Designing a minibinder against Cse2/CasB

A helical tryptophan is the most distinctive residue of this site on Cse2/CasB, a type I-E CRISPR-associated protein from Shewanella xiamenensis. Around it lie leucines, phenylalanines and a methionine, with several glutamates nearby. Every structure and binding effect described here is predicted by computation, not measured.

Target sequence: MSNLSPELSCLRWWQTLFLPAEQLKEHGLQTAPTLYKAQLKRCDSLSAIMLTEGFRALWLSLPTEIIEKATEQDFACWATLAGVLVYVKRDSKQKLAQVAGNKADGDKSVVSELRFAQLQDAKNAEELLRRMRRVLQQVDHEASVIALIKDVQQWFVEHYNFRPERADKRIAVQWAMDYYRAASAKK

Starting binder, 88 residues: SDDEEDEEYRAERAELRELLRLAQGFPADDEEQEEVLQEIVRILKRALSDDDTDAEEVKEKVFKLLLKFWKLKYRYYERQQREEEEEA

Predicted structure:
Amino acid sequence: MSNLSPELSCLRWWQTLFLPAEQLKEHGLQTAPTLYKAQLKRCDSLSAIMLTEGFRALWLSLPTEIIEKATEQDFACWATLAGVLVYVKRDSKQKLAQVAGNKADGDKSVVSELRFAQLQDAKNAEELLRRMRRVLQQVDHEASVIALIKDVQQWFVEHYNFRPERADKRIAVQWAMDYYRAASAKK
Amino acid sequence: SDDEEDEEYRAERAELRELLRLAQGFPADDEEQEEVLQEIVRILKRALSDDDTDAEEVKEKVFKLLLKFWKLKYRYYERQQREEEEEA
């Protein structure tokens, strides 16, 4: 049972899956079994994710009040994060939409406008999971883990609780701004 | 089209079979957890024996039971932690 924020608990969980033991020692953590990420990567649904040891490790690491107050949508959010984050192999400072927009060869972005628009248009958690995984594969599995945690949380808030009236506060618009700013940058 | 509908049907059934295999192998720590897992298994077995199953309805029922399962499992671990602290 953790006194960390839920976002930091989730980041530490990701670190146990991907960081070497020496770096984990700095946080008082132990390497998770490799089975955890292998199982989660093969799950194509939220329910399958929730029937894995990797999800067990995430869920049981969360603060008590988060678990006790969890709605179905909150539960879906944590399951989605478990499935998305195992597709991140390397943490970095760049947000997913920034990396997706960066130019790869010539003037083309790493992720095409069409593929990126599919992510923005996700209508439910399983679509979000699949489309984020596809983007992560195209960016060679490197993006800011903490930013991705917050992005997914915001997506669920907007989809199930409150969609900001101002367009520039909406997550899909913020992703577009990050993407096109990166796509327009000179390298 | 008929080909697209057949592919969707096979994908839905494959998902239900995978959930069943996962649920049958997942550990329970106490009787309450085991009862929830057995209900999940029963629902999935019934769905797979019926060609006219509404896969979305089944997945919604399973999801709700999984939330209940995980809250029970969390309470079990929290109780174990408290008992250890009181004995110390």
């Amino acid at each position: 049972m953790s006194n960390l924020s839920p976002e930091l608990s989730c980041l530490r969980w990701w670190q146990t899956l991907f960081l070497p033991a020496e770096q984990l020692k700095e946080h008082g953590l132990q390497t998770a079994p490799t089975l955890y990420k292998a199982q989660l990567k093969r799950c194509d649904s939220l329910s399958a994710i929730m029937l894995t040891e990797g999800f067990r490790a995430l869920w049981l690491s969360l603060p008590t009040e988060i678990i006790e107050k969890a709605t179905e949508q909150d539960f879906a959010c944590w399951a989605t994060l478990a499935g998305v984050l195992v597709y991140v192999k390397r943490d970095s400072k760049q947000k997913l939409a920034q990396v997706a927009g960066n130019k790869a060869d010539g003037d083309k972005s790493v992720v095409s406008e069409l593929r990126f628009a599919q992510l923005q248009d996700a209508k439910n958690a399983e679509e979000l999971l699949r489309r984020m995984r596809r983007v992560l594969q195209q960016v060679d599995h490197e993006a800011s883990v903490i930013a991705l945690i917050k992005d997914v949380q915001q997506w669920f808030v907007e989809h199930y609780n409150f969609r900001p009236e101002r367009a520039d506060k909406r997550i899909a618009v913020q992703w577009a701004m990050d993407y096109y700013r990166a796509a327009s940058a000179k390298k | 089209s008929d080909d697209e509908e057949d592919e969707e049907y096979r994908a839905e059934r494959a998902e239900l079979r995978e959930l069943l295999r996962l649920a049958q192998g997942f550990p329970a720590d106490d009787e309450e957890q085991e009862e929830v897992l057995q209900e999940i298994v029963r629902i999935l077995k019934r769905a797979l024996s019926d060609d006219d199953t509404d896969a979305e309805e089944v997945k919604e029922k399973v999801f709700k039971l999984l939330l209940k399962f995980w809250k029970l499992k969390y309470r079990y671990y929290e109780r174990q932690q408290r008992e250890e602290e009181e004995e110390a």

That tryptophan is the target's Trp59. In the starting model, the binder's third helix lays Trp70 against it, with Phe63, Leu66 and Leu67 on the target's Phe75, and Tyr74 and Tyr77 on its Leu60. The binder's first helix and the following loop bring Glu15, Leu19, Leu22 and Phe26 to the target's stretch from Ser45 to Thr52. Each variant is made from the running best and compared with it, beginning with this design.

1. Glu15Tyr with Lys71Glu underperforms in silico by a wide margin. Before the edits, the binder's Glu15 hydrogen-bonds to the target's Ser45, and Lys71 to the backbone of the target's Ala70. The variant cannot be placed reliably, so its contacts are unknown. Glutamate cannot donate lysine's hydrogen bond and would bring negative charge toward the target's Glu68, but the tyrosine could equally be responsible.

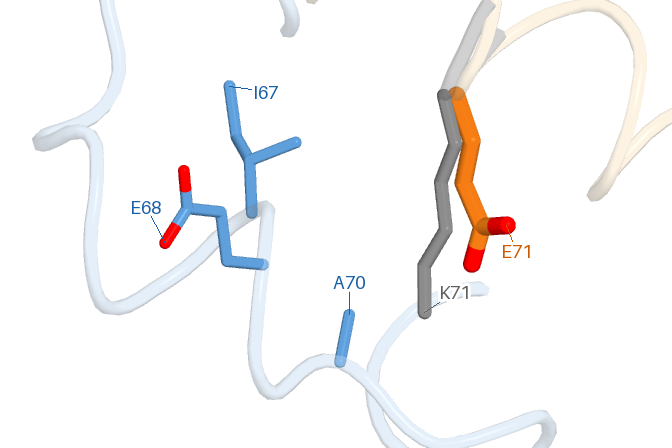
Lys71Glu, laid onto the earlier design's pose near the target's Ile67, Glu68 and Ala70, with the old side chain gray, the new one orange and target residues blue. These views use one predicted model apiece and draw its polar contacts as dashes; the description keeps to bonds found in a majority of the models.

2. The calculation disfavors Phe26Tyr. This binder loop residue rests on the target's Leu51 and Thr52, and tyrosine keeps both contacts while adding a hydrogen bond to the Thr52 backbone. Elsewhere, the binder's Lys73 comes close to the target's Arg56. That meeting of positive charges, or the cost of stripping water from the hydroxyl, may outweigh the new bond.

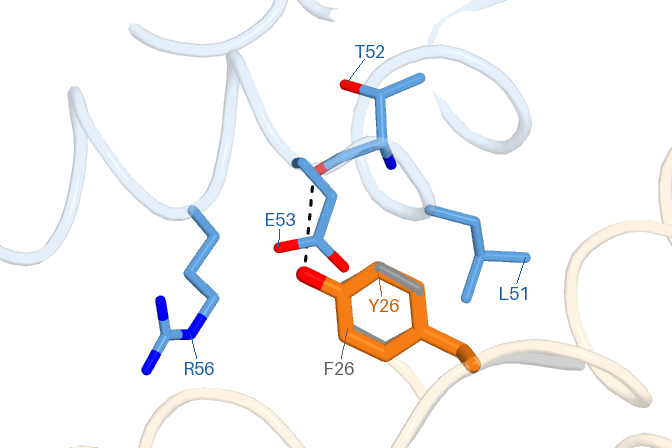
Phe26Tyr beside the target's Leu51, Thr52, Glu53 and Arg56.

3. Phe26Ile also underperforms in silico. The shorter, β-branched side chain still touches the target's Leu51 but no longer reaches Thr52, and the binder's Leu66 leaves the target's Ser47. New contacts from the binder's Leu67 and Tyr74 to the target's Trp59 do not compensate. Isoleucine may simply fit this surface less well than a flat ring does.

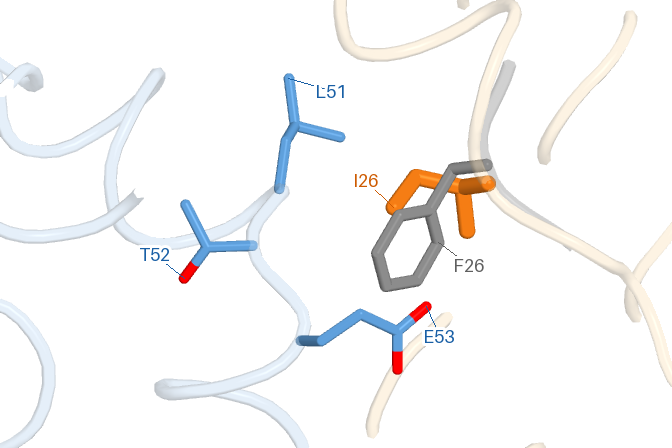
Phe26Ile with the target's Leu51, Thr52 and Glu53.

4. Glu78Val is favored by the calculation and becomes the running best. The original glutamate, on the binder's third helix, sits close to the target's Glu68, whereas valine is uncharged and only grazes the target's Met1. Relief of charge repulsion is therefore the likeliest explanation. The binder's Lys71 also gains contact with the target's Phe75, and its Tyr77 with Met1, while its Lys64 stops packing against the target's Glu72.

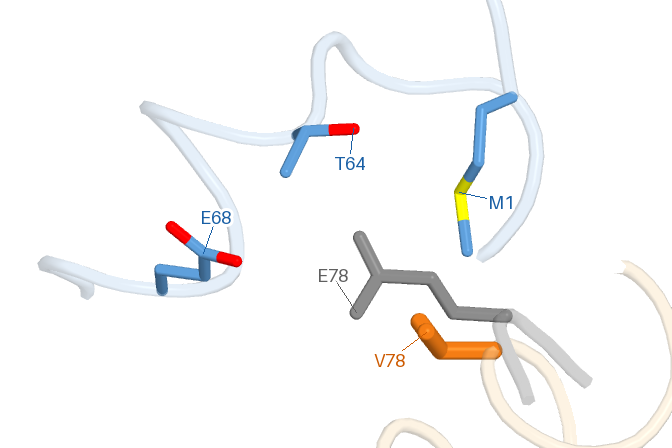
Glu78Val near the target's Met1, Thr64 and Glu68.

5. Leu22Pro with Leu37Phe is heavily disfavored by the calculation. The binder's Leu22 normally covers the target's Ala48 and Leu51, while Leu37, on the second helix, only brushes Leu51. No dependable bound arrangement emerges for the variant. Proline lacks the amide hydrogen that a helix needs and could distort the first helix, although the pairing prevents a firm attribution.

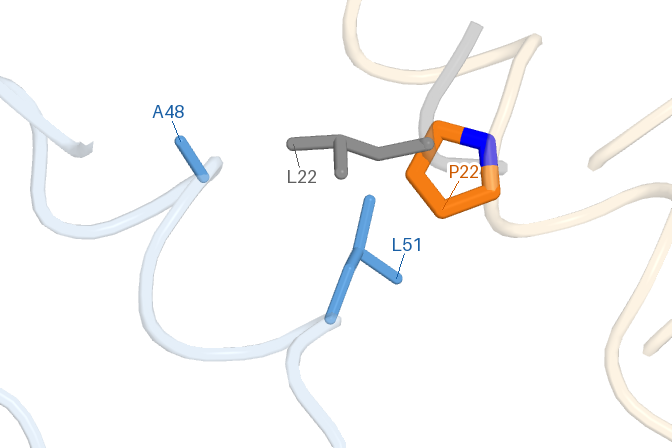
Leu22Pro with the target's Ala48 and Leu51.

6. Ala23Gly with Lys64Arg underperforms the running best in silico. Binder position 23 makes only glancing contact with the target's Leu51 either way. At position 64, arginine preserves the salt bridge that lysine makes to the target's Glu72 and adds packing against it. These contacts do not explain the setback; glycine may loosen the first helix, but its effect is not isolated.

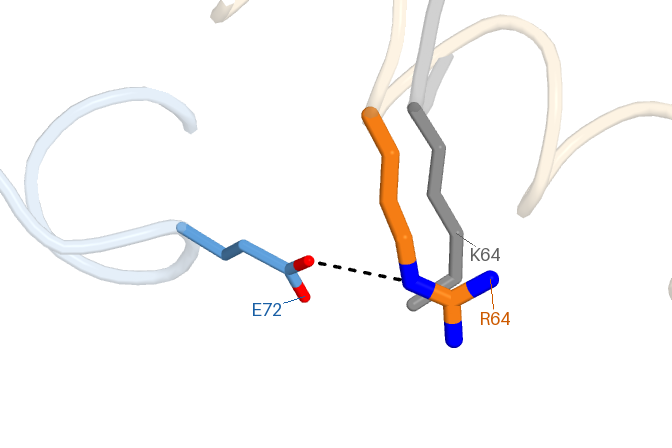
Lys64Arg beside the target's Glu72.

7. Phe26Met with Leu67Val leaves the prediction essentially unchanged, and neither edit is kept. In the running best, the binder's Phe26 touches the target's Leu51, Thr52 and Glu53, and methionine retains only Leu51. Valine, like the leucine it replaces on the third helix, lies against the target's Glu72 and Phe75. Since this pair is tolerated, losing Thr52 is unlikely to explain the isoleucine result on its own; methionine's flexibility may give it a better fit.

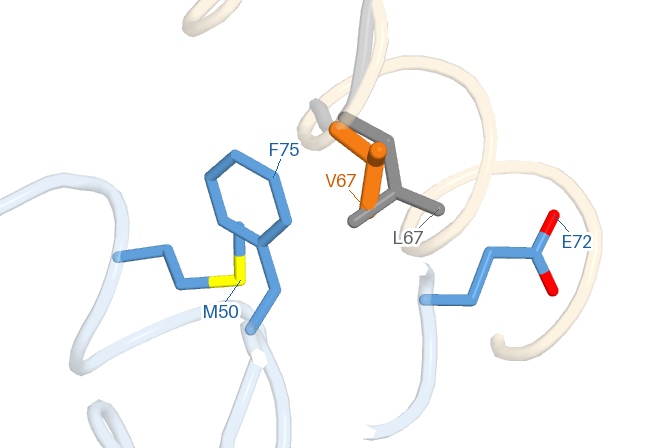
Leu67Val with the target's Met50, Glu72 and Phe75.

8. Tyr74Lys is disfavored by the calculation. Here the binder's tyrosine lies against the target's Met1, Ile67 and Glu68. Lysine instead runs along the target's Leu60, Thr64 and Ile67 and hydrogen-bonds to the backbone of Leu60 and Leu62. The binder's Tyr77 also loses the target's Met1, and its Lys71 loses Phe75. The cost may reflect this rearrangement in this particular design, since lysine itself finds reasonable partners.

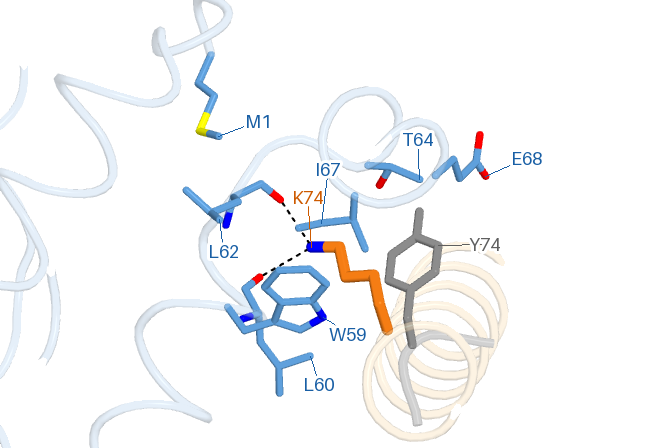
Tyr74Lys among the target's Met1, Trp59, Leu60, Leu62, Thr64, Ile67 and Glu68.

9. Leu66Asn makes little difference in silico and is not carried forward. The leucine, on the binder's third helix, contacts the target's Ser47, Met50 and Leu51. Asparagine keeps the latter two and hydrogen-bonds to the Ser47 backbone, which probably helps pay for putting an amide on a greasy surface. Elsewhere, the binder's Lys59 gains a salt bridge to the target's Glu126, while its Leu22 slips off Leu51.

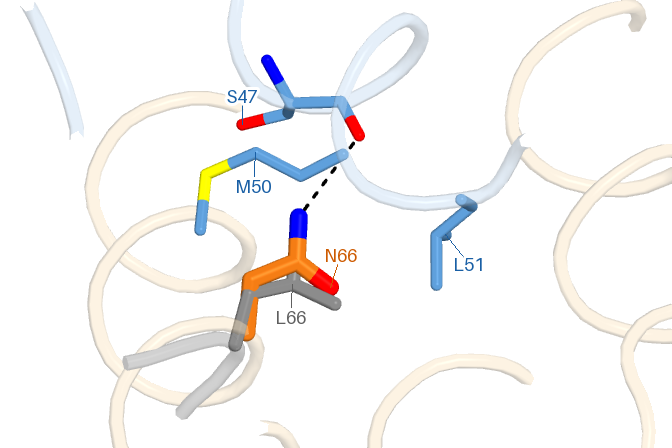
Leu66Asn against the target's Ser47, Met50 and Leu51.

10. Trp70Ile underperforms severely in silico. The binder's tryptophan spans the target's Met50, Phe55, Arg56, Trp59 and Phe75, and hydrogen-bonds to the Met50 backbone. Isoleucine still reaches the hydrophobic residues but loses both Arg56 and the hydrogen bond. Because this is a single edit, it is good evidence that hydrophobicity alone is insufficient here: the pocket appears to want the breadth of the indole and its NH donor.

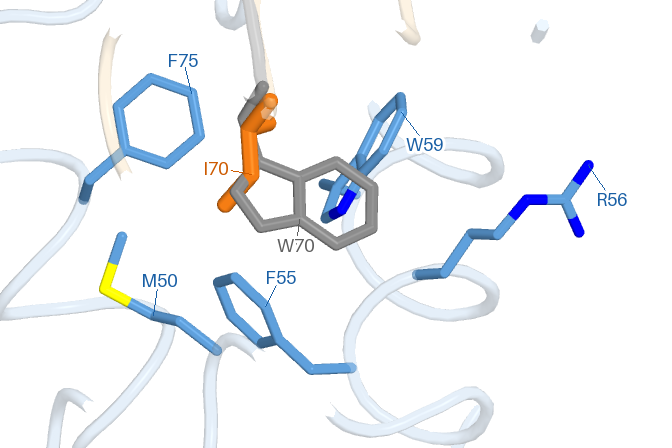
Trp70Ile among the target's Met50, Phe55, Arg56, Trp59 and Phe75.

11. The calculation disfavors Leu19Met with Leu37Phe. On the binder's first helix, methionine keeps leucine's contacts with the target's Ser47 and Ala48 and extends to Leu51. Phenylalanine at binder position 37 now presses on Leu51 too, where leucine only skimmed it. The added contact brings no predicted benefit, perhaps because the two larger side chains crowd the same spot, and neither edit can be singled out.

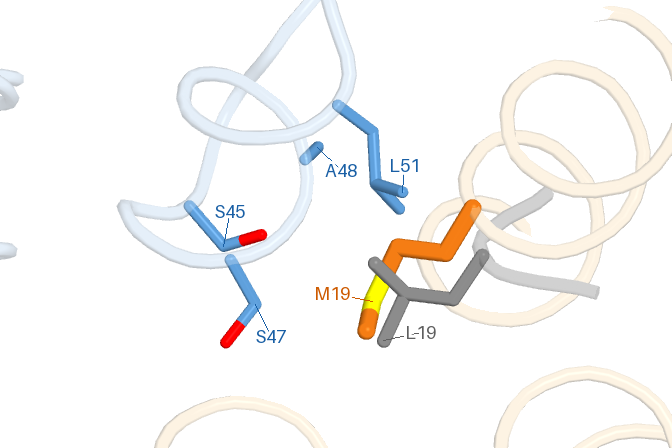
Leu19Met near the target's Ser45, Ser47, Ala48 and Leu51.

12. Leu19Arg with Phe26Met is strongly disfavored by the calculation. Arginine retains the target's Ser47 but gives up Ala48, and methionine again touches only Leu51, leaving Thr52 and Glu53. The methionine was tolerated in variant 7, so suspicion falls on the arginine, which brings a charge to a snug spot without gaining a salt bridge. The two edits could also compound each other along this side of the interface.

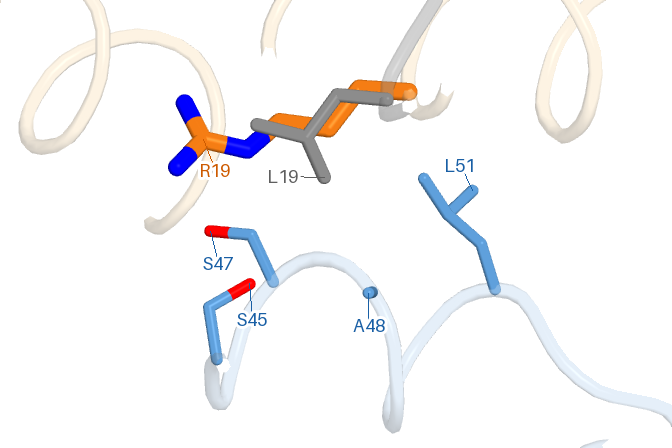
Leu19Arg beside the target's Ser45, Ser47, Ala48 and Leu51.

13. Glu15Met with Leu66Pro underperforms by a large margin in silico. Methionine removes the binder's negative charge near the target's Glu126 but scarcely reaches Ser45. Proline keeps the target's Met50 and picks up Phe75, while losing Ser47 and Leu51. Asparagine was acceptable at position 66, so a disturbed third helix, just one turn from the binder's Trp70, is a plausible cause, though Glu15Met may contribute.

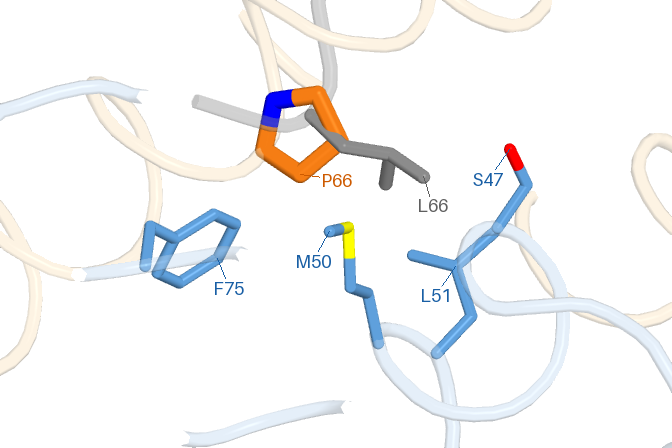
Leu66Pro with the target's Ser47, Met50, Leu51 and Phe75.

14. With Leu37Ser the calculation is about level, and the running best stands. The binder's leucine has only a marginal hold on the target's Leu51, and serine makes no consistent contact with the target. This second-helix position appears to contribute little to the interface.

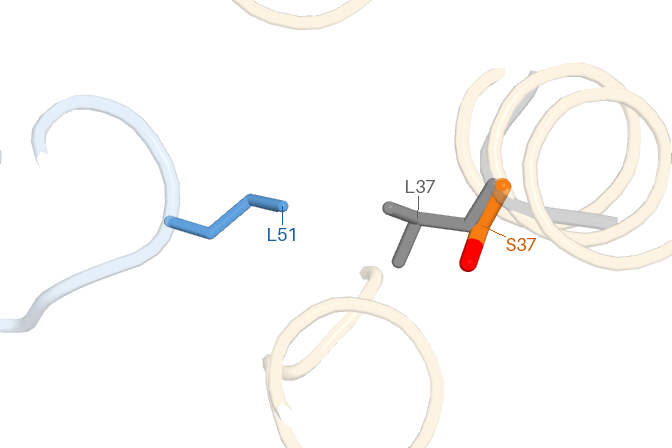
Leu37Ser near the target's Leu51.

15. Phe26Tyr, now alongside Glu78Val, again underperforms in silico. Tyrosine keeps the target's Leu51 and Thr52 and bonds to the Thr52 backbone, but lacks phenylalanine's contact with Glu53. This time no new approach between the binder's Lys73 and the target's Arg56 appears. A poorly accommodated hydroxyl is thus the explanation that better fits both tyrosine variants.

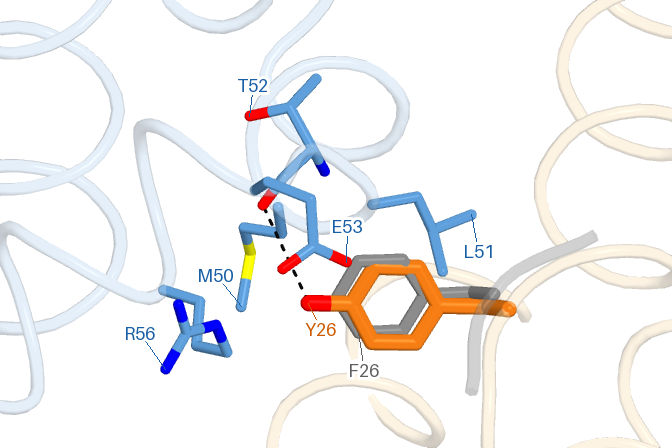
Phe26Tyr with the target's Met50, Leu51, Thr52, Glu53 and Arg56.

16. Ala11Arg with Phe63Leu outperforms the running best in silico, and both edits are carried forward. Neither alanine nor arginine at position 11, on the binder's first helix, has a lasting contact with the target. On the third helix, Phe63 touches the target's Leu46, Met50, Glu72 and Ala76; leucine keeps Met50 and Glu72 and trades the others for Phe75. The binder's Leu66 also reaches Phe75, and its Lys64 packs against Glu72. A smaller side chain may let the helix settle better, but an indirect effect of the arginine cannot be excluded.

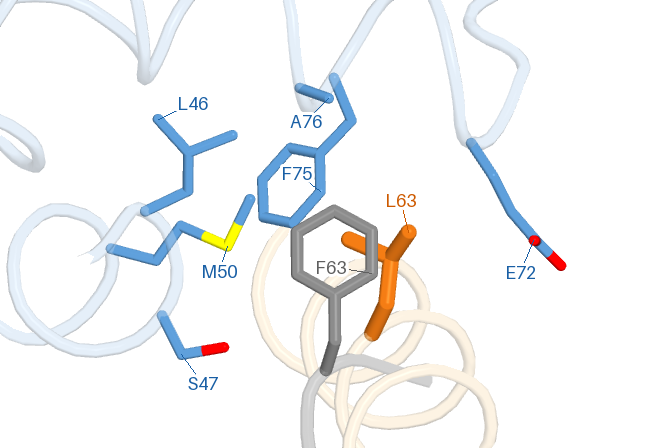
Phe63Leu among the target's Leu46, Ser47, Met50, Glu72, Phe75 and Ala76.

17. Tyr74Lys, on this new background, performs about the same as the running best in silico and is not kept. The binder's tyrosine now lies on the target's Trp59, Leu60, Thr64 and Ile67, with hydrogen bonds to Thr64 and the Leu62 backbone. Lysine loses Trp59 and the bonds to Thr64, but keeps the other packing and bonds to the backbone of Leu60 and Leu62. Its contacts match those in variant 8, so the different outcome probably comes from the surrounding design.

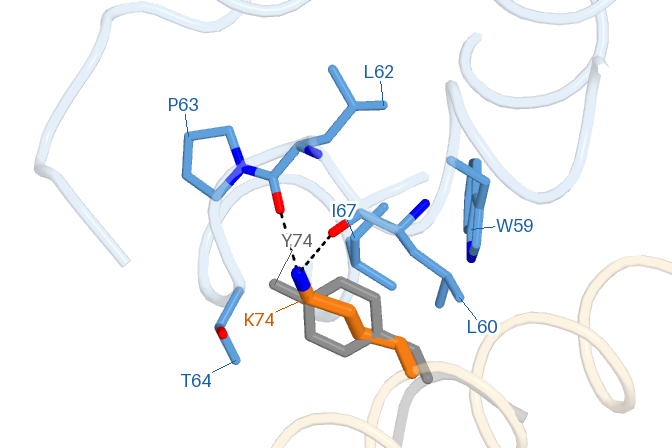
Tyr74Lys beside the target's Trp59, Leu60, Leu62, Pro63, Thr64 and Ile67.

The best design overall is variant 16, which carries Ala11Arg, Phe63Leu and Glu78Val. It outperforms the starting binder in silico, and its interface is predicted with confidence.

Final binder sequence: SDDEEDEEYRRERAELRELLRLAQGFPADDEEQEEVLQEIVRILKRALSDDDTDAEEVKEKVLKLLLKFWKLKYRYYVRQQREEEEEA

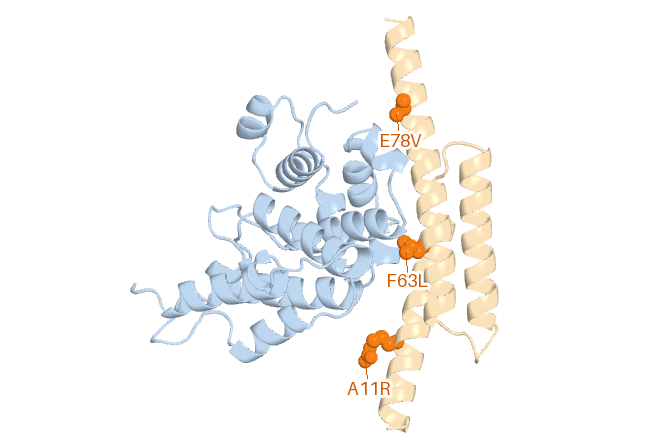
The whole final complex, with the target pale blue, the binder pale orange and the side chains that differ from the start as orange spheres.

For this target, the predictions favor a binder anchored by tryptophan at position 70, packed against the target's Trp59 and its neighbors and hydrogen-bonded to the Met50 backbone. Around it, they favor aliphatic side chains at binder positions 63, 66 and 67 over the target's Met50 and Phe75, although asparagine can serve at 66. Leucines at binder positions 19 and 22 and phenylalanine at 26 cover the target's Ser47 to Thr52. Position 74 suits a long side chain that both packs and donates hydrogen bonds, with tyrosine more dependable than lysine. Position 78 does better with uncharged valine than with glutamate beside the target's Glu68.

The predictions argue against isoleucine at binder position 70 and tyrosine or isoleucine at 26. Less certainly, because these edits came in pairs, they argue against proline or glycine in the contacting helices, arginine at 19, glutamate at 71 and extra bulk around the target's Leu51.